Q: The target is a TerB family tellurite resistance protein from Bacteroidota.

Target sequence: MILTPPSVIDVNPYTADEALAVARLIWTLINADHQLSVNESQYFQQSLGYLGVSAVAFDAYLNEEEEKAYEKVRRMASSKRSHCATLLRLAYQSDQLVNRIALKTLNDMLTKAELFRSDTLHPKRHDEGLII

Starting minibinder: NEEEILEKKEELHDKVQEVLSKGVSKKDAKKVKKYAGKLFHFMSFTQFLFMAEANAEDEEEAEEIEELISKREEKVDKEFEAAMEYLDVLENQ

This is the structural model for those sequences.
Amino acid sequence: MILTPPSVIDVNPYTADEALAVARLIWTLINADHQLSVNESQYFQQSLGYLGVSAVAFDAYLNEEEEKAYEKVRRMASSKRSHCATLLRLAYQSDQLVNRIALKTLNDMLTKAELFRSDTLHPKRHDEGLII
Amino acid sequence: NEEEILEKKEELHDKVQEVLSKGVSKKDAKKVKKYAGKLFHFMSFTQFLFMAEANAEDEEEAEEIEELISKREEKVDKEFEAAMEYLDVLENQ
Repeated sequence: MILTPPSVIDVNPYTADEALAVARLIWTLINADHQLSVNESQYFQQSLGYLGVSAVAFDAYLNEEEEKAYEKVRRMASSKRSHCATLLRLAYQSDQLVNRIALKTLNDMLTKAELFRSDTLHPKRHDEGLII
Repeated sequence: NEEEILEKKEELHDKVQEVLSKGVSKKDAKKVKKYAGKLFHFMSFTQFLFMAEANAEDEEEAEEIEELISKREEKVDKEFEAAMEYLDVLENQ
């Protein structure tokens, strides 16, 4: 699935630090079940390209505590937080799996980052076993 | 080496499941999931870097990614050994 920005074509709305934080949350989500698919890897590579985040910069950021990313996202303007929530929802869809762990991770992440009302994404009626 | 990372991921997954199936305390189960989760993230990122290296636009980018892969593989090896020791201790309690 190709990432589609919600505003001006190809314009990245984030500062460098914000882009890193957004990338970090996307990474957590696609890796929620600890199984990194080819589709998820391709989506993440496209996301880094869109966000202007190099693999080197992200590698360094990945050594930081995840909470740093949440703090950064919480401080973003409402329009950027809406955009971030859209990117996260697209990341969830990238694998095309009904994945209870990923859906729970998405909802927890949206809540923790104070992004939108959590009821905009309802669990589908499919149960999945835990994947670890 | 990409195959080695995949093999370690499988081994870690199997070991975590074995330890959790033995009915460790709720506190220990939470610690295991958090610790293993962090290591899974490092292993997955190493897998991602192999794909990113293959898709690199030029030799300079590929060399930067290769250096990251080397550093991540070294860190993964150390953290994997530590994790397996920790899990062995919990399993034998």

A: All structures and binding outcomes here are computed predictions, not assay measurements.

Q: What does Ser44His do in the binder's second helix?

A: It is predicted to impair binding. Like serine, histidine touches target Trp27 and hydrogen-bonds to Asn31, and it also reaches the target's His34, Gln35 and Leu36. But hydrogen bonds from binder Lys9 and His41 disappear, suggesting that the ring unsettles its neighbors. The starting sequence remains the working design.

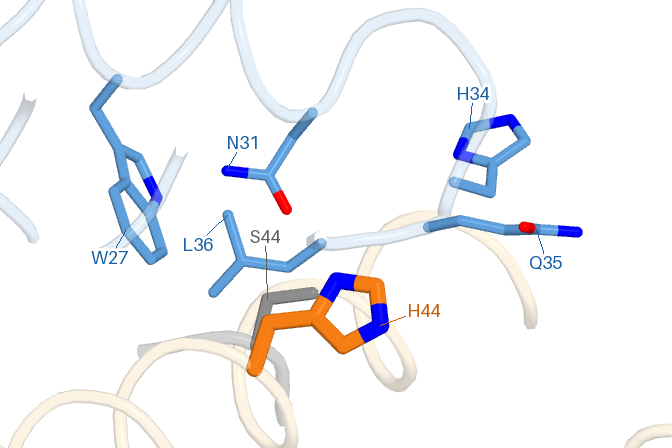
Ser44His, with the old side chain gray, the new one orange, and target Trp27, Asn31, His34, Gln35 and Leu36 blue. Here and below, any dashes link polar atoms that lie close in one sampled model; the text counts only contacts that most of the models share.

Q: What about Phe45Arg, next door?

A: Predicted binding is improved. Phenylalanine lies against target Trp27, Phe58, Asp59 and Leu62. Arginine keeps the Leu62 contact, forms a salt bridge with Asp59, and hydrogen-bonds to that residue's backbone and to target Asn63. It seems to satisfy polar groups that a phenyl ring only covers. This mutant becomes the working design.

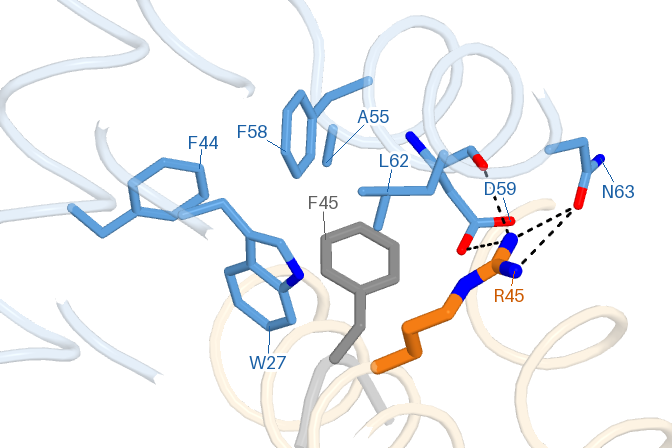
Phe45Arg among target Trp27, Phe58, Asp59, Leu62 and Asn63.

Q: And Ile65Leu, in the third helix?

A: Predicted binding is essentially unchanged. Isoleucine only grazes target Ala55 and Val56, while leucine rests against Val56. The closer contact brings no evident benefit, so Ile65 stays.

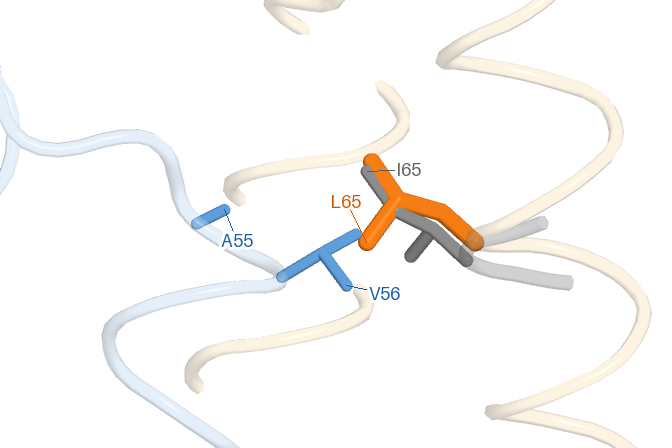
Ile65Leu beside target Ala55 and Val56.

Q: How does Arg72His fare, farther along that helix?

A: It is computed to be favorable. The salt bridge to target Asp59 gives way to a hydrogen bond and close packing with the same residue. Since binder Arg45 already pairs with that carboxylate, a compact polar partner may suit it better than another positive charge. His72 joins the working design.

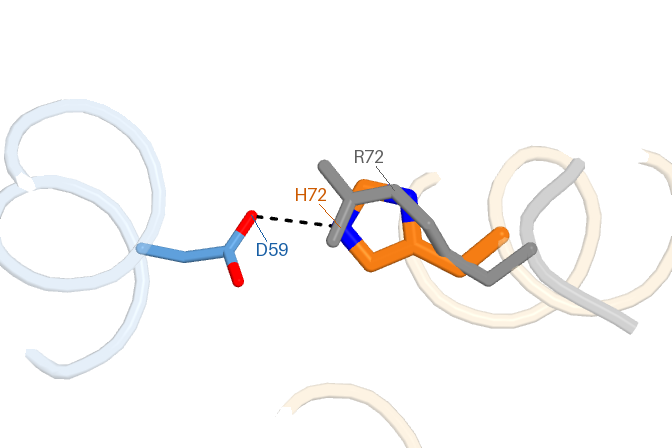
Arg72His beside target Asp59.

Q: What happens with Tyr35Arg, in the second helix?

A: Predicted binding stays about level. Neither side chain makes lasting contact with the target, which probably explains why the new charge matters little. Tyr35 is kept.

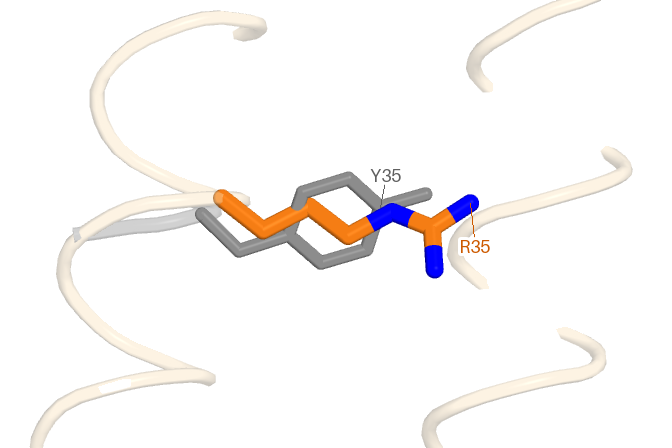
Tyr35Arg, with no target residue near enough to draw.

Q: And Lys38Ala, a turn along?

A: The substitution is computed to be neutral. Lysine has no stable partner on the target, and alanine finds none either. The working design keeps Lys38.

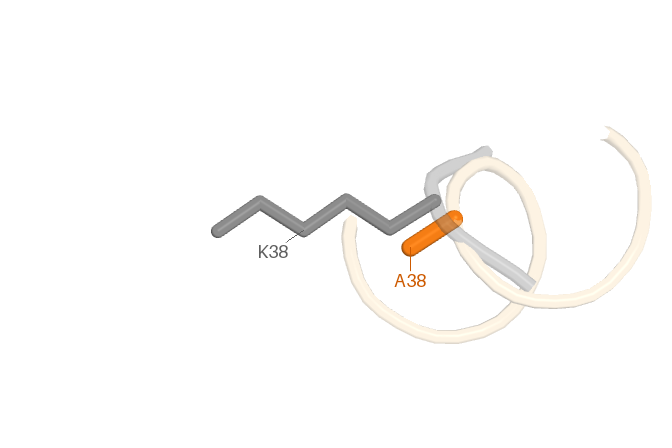
Lys38Ala, with no target residue within drawing range.

Q: What comes of Phe48Tyr + Met51Leu + Ile65Tyr, across the second and third helices?

A: Predicted binding is reduced, and the mutant is dropped. Tyr48 retains phenylalanine's contacts with target Trp27, Phe44, Gln45 and Leu48. Leu51 touches target Ser41 but loses Gln42, while Tyr65 settles against target Ala55 and Val56. A hydroxyl in a largely nonpolar pocket may be costly, but no single substitution can be blamed.

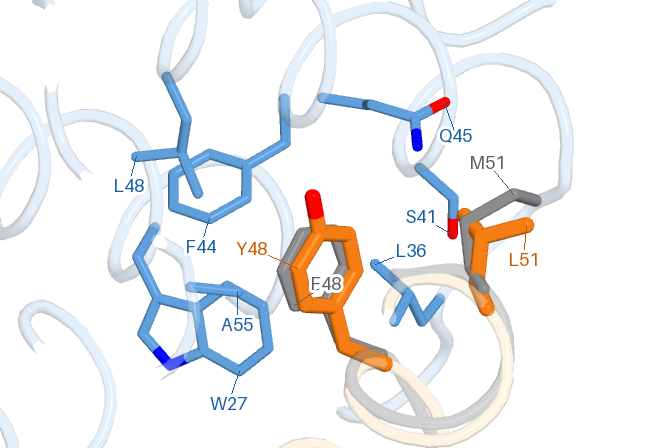
Phe48Tyr and Met51Leu near target Trp27, Ser41, Phe44, Gln45 and Leu48.

Q: How about Lys9Val + Phe48Tyr + Glu64Gly, spanning all three helices?

A: This is predicted to impair binding severely. Val9 loses lysine's hydrogen bond to the target's His34 backbone, and Gly64 gives up most of glutamate's contact with target Val56. Tyr48 stays in its pocket, losing target Gln45 but bonding to the Ala55 backbone. Binder His41 and Gln47 also lose hydrogen bonds. These losses may add up, and glycine can weaken a helix. Nothing is carried forward.

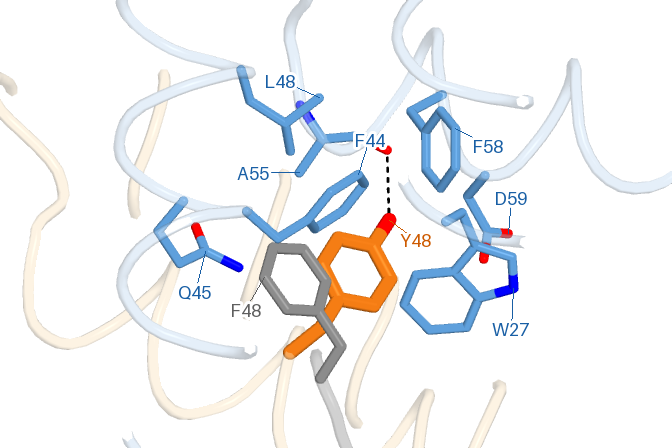
Phe48Tyr among target Trp27, Phe44, Gln45, Leu48 and Ala55.

Q: What about His41Ile + Ser44Asn + Met51Asn, all in the second helix?

A: Together they are predicted to improve binding. Ile41 trades histidine's hydrogen bond and packing with target Trp27 for contact with Asn31 and His34. Asn44 preserves serine's interactions with target Trp27 and Asn31, while touching Leu36 and bonding to the His34 backbone. Asn51 hydrogen-bonds to target Ser41, where methionine lay against Ser41 and Gln42. Binder Phe48 gains contacts too, though Lys9 and Gln47 lose theirs. Short amides plausibly suit these polar sites, but the credit belongs to the set, and all three enter the working design.

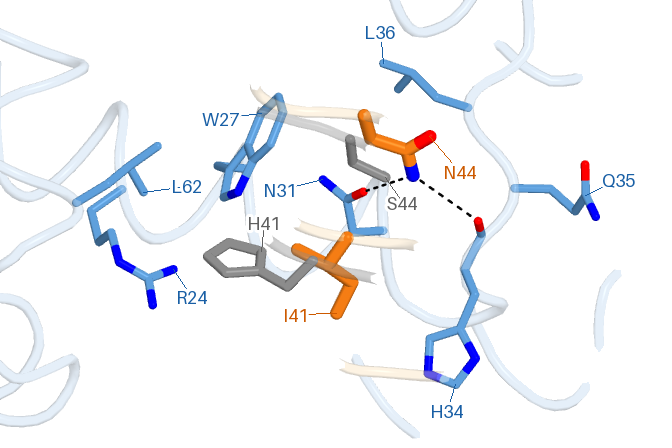
Ser44Asn and His41Ile near target Trp27, Asn31, His34 and Leu36.

Q: What does the neighboring Phe40Leu do?

A: It leaves predicted binding about the same. Both side chains lean on target His34, so this contact apparently needs no aromatic ring. Phe40 stays.

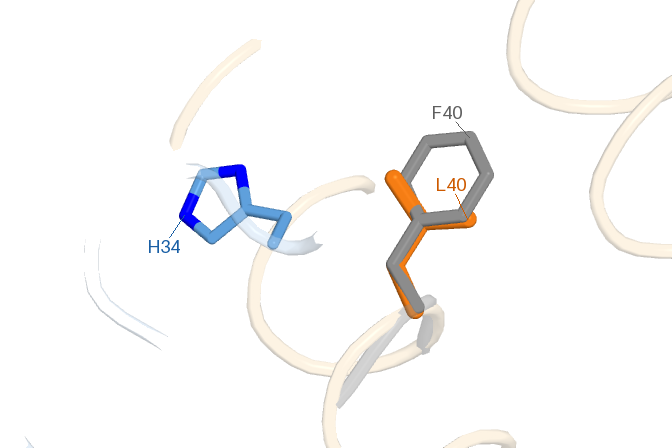
Phe40Leu beside target His34.

Q: And Phe48Asp + Ile65Val + Leu68Arg?

A: The combination is computed to be strongly unfavorable. Asp48 still touches target Trp27 and hydrogen-bonds to Ser41 and Gln45, but abandons the target's Phe44, Leu48, Ala55 and Phe58. Val65 remains peripheral, and Arg68 keeps leucine's contacts while adding a salt bridge to target Asp59. Binder Arg45 loses its original hydrogen bonds. Emptying the hydrophobic pocket is a likely cause, though it is not isolated. The working design stands.

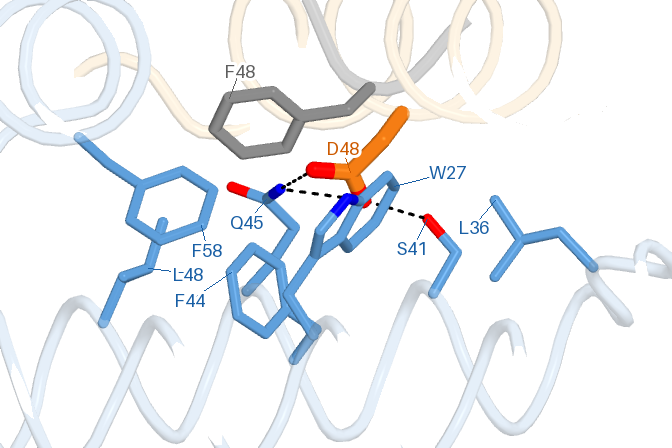
Phe48Asp among target Trp27, Ser41, Phe44, Gln45, Leu48 and Phe58.

Q: How does Asn51Phe compare?

A: Predicted binding is roughly unchanged. The hydrogen bond to target Ser41 is replaced by packing across Ser41, Gln42 and Gln45, while binder Phe48 loses touch with target Ala55 and Phe58. Gains and losses may cancel, and Asn51 is retained.

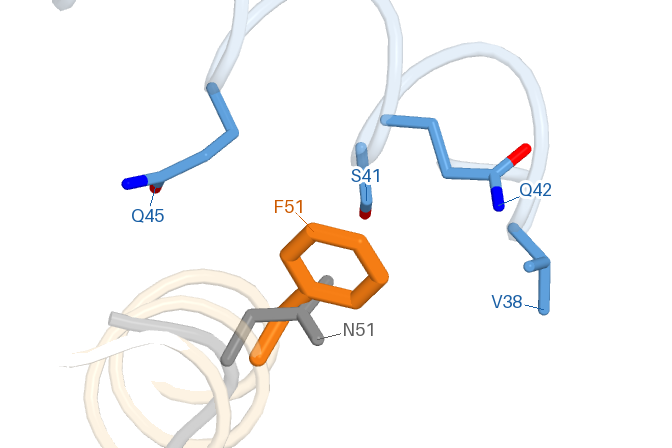
Asn51Phe near target Val38, Ser41, Gln42 and Gln45.

Q: What follows from Arg45Thr?

A: It is predicted to impair binding. Threonine merely brushes target Trp27, Asp59 and Leu62, and seems too short to replace arginine's salt bridge and hydrogen bonds. Arg45 stays.

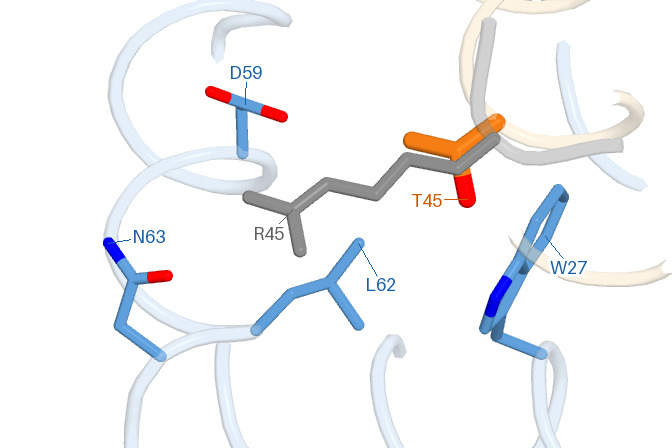
Arg45Thr facing target Trp27, Asp59, Leu62 and Asn63.

Q: And Gly37Asn + Arg45Ile + Ala52Phe, along the second helix?

A: Predicted binding is greatly reduced. Where the old residues made only faint contact, Asn37 hydrogen-bonds to target His34 and Phe52 lies against target Gln45, Leu48 and Ala55. Ile45 keeps target Trp27 and Leu62 but cannot bond to Asp59 or Asn63, and binder Phe48 loses some packing. The added contacts apparently fail to compensate, although the effects cannot be separated. The mutant is set aside.

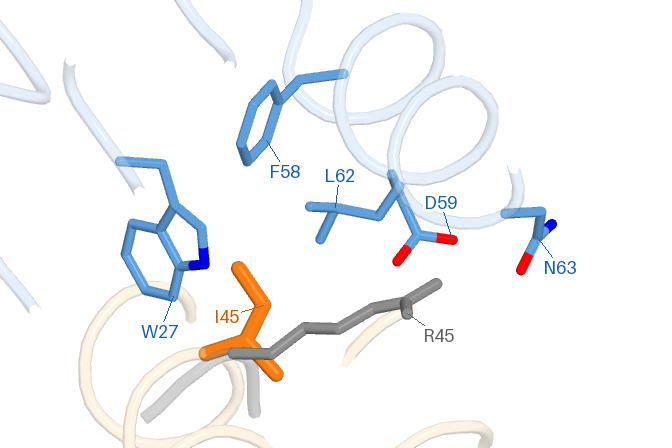
Arg45Ile near target Trp27, Phe58, Asp59, Leu62 and Asn63.

Q: What about Gly37Ala by itself?

A: It is computed to make little difference. The new methyl group meets target His34, which glycine hardly reaches, but the contact may be too small to matter. Gly37 remains.

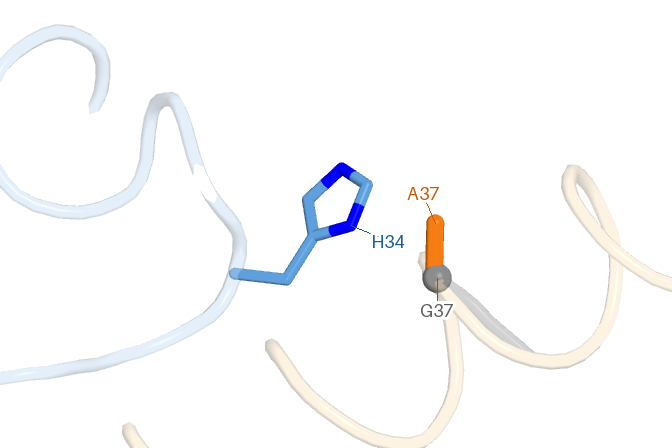
Gly37Ala beside target His34.

Q: What does Arg45Glu + Phe48Tyr + Ala52Arg give?

A: It is predicted to impair binding greatly, and the binder shifts on the target. Glu45 puts a negative charge near target Asp59 in place of the salt bridge. Tyr48 loses target Trp27, Ala55 and Phe58, while Arg52 touches Ala55 and bonds to the target's Val53 backbone. Charge repulsion plausibly contributes, alongside the poorer pocket fit. None of these is adopted.

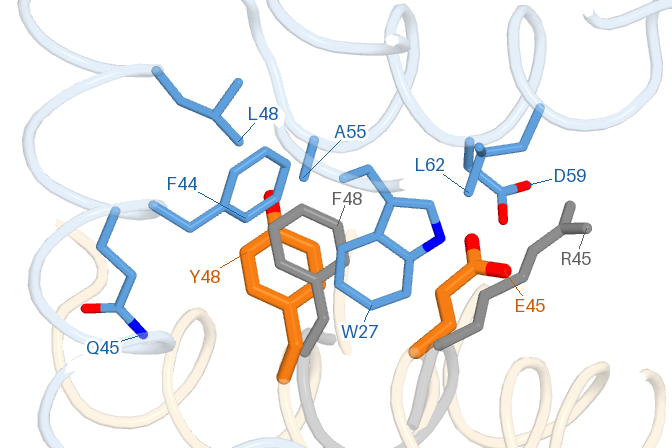
Phe48Tyr and Arg45Glu near target Trp27, Phe44, Leu48, Asp59 and Leu62.

Q: How about Arg45Lys?

A: Predicted binding is sharply reduced, so arginine stays. Lysine keeps the salt bridge to target Asp59 and the contacts with Trp27 and Leu62, but loses the hydrogen bonds to the Asp59 backbone and Asn63. This suggests that arginine's branched guanidinium group matters beyond its charge. The contacts do not explain why lysine costs more than threonine.

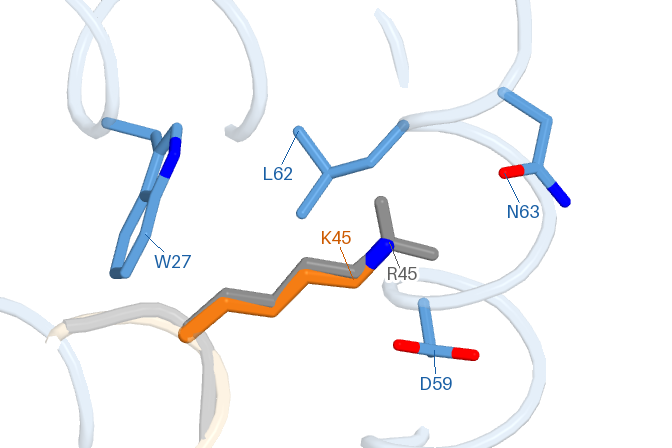
Arg45Lys facing target Trp27, Asp59, Leu62 and Asn63.

Q: And Asn44Tyr?

A: It is computed to be highly unfavorable and is not kept. Tyrosine touches target Trp27, Gln35 and Leu36 and bonds to the Gln35 backbone, but forfeits the hydrogen bonds to Asn31 and the His34 backbone. As with histidine here, a ring may be too bulky beside this target loop.

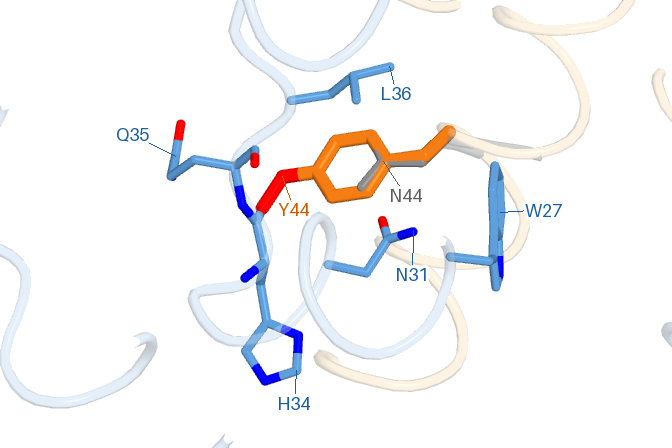
Asn44Tyr among target Trp27, Asn31, His34, Gln35 and Leu36.

Q: Which design is best overall?

A: The working design carrying His41Ile + Ser44Asn + Phe45Arg + Met51Asn + Arg72His. Its predicted binding is far better than the start's, and its interface is modelled with confidence.

Final sequence: NEEEILEKKEELHDKVQEVLSKGVSKKDAKKVKKYAGKLFIFMNRTQFLFNAEANAEDEEEAEEIEELISKHEEKVDKEFEAAMEYLDVLENQ

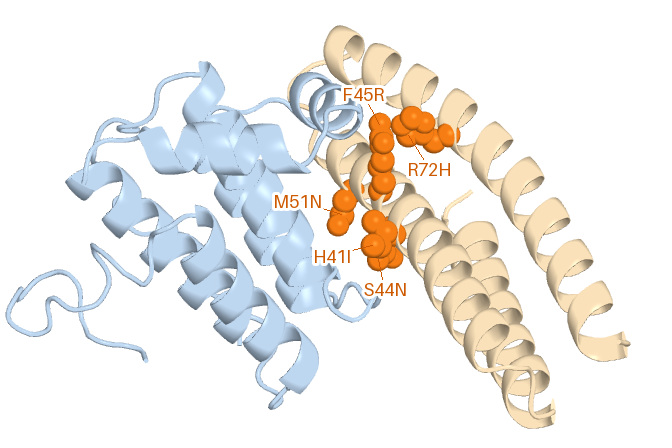
The final complex, with the target pale blue, the binder pale orange and side chains that differ from the start as orange spheres.

Q: What does this target want from a binder?

A: The predictions favor an interface centered on the binder's second helix. They prefer arginine at position 45, engaging target Asp59 and Asn63, and a small polar residue at 44, where asparagine bonds to target Asn31 and the His34 backbone. Phenylalanine at 48 fills the pocket lined by target Trp27, Phe44, Leu48 and Phe58. From the third helix, Leu68 and His72 give support around target Asp59.

The binder's edges look more tolerant. Phenylalanine or leucine serves at 40, and asparagine or phenylalanine at 51, while Ile41 is supported only as part of a group. Extra packing at 37 or 65 brings no predicted gain.

The predictions argue against bulky rings at binder position 44 and against replacing Arg45, even with lysine. Tyrosine and aspartate at 48 also look worth avoiding, though they appear only in combined mutants.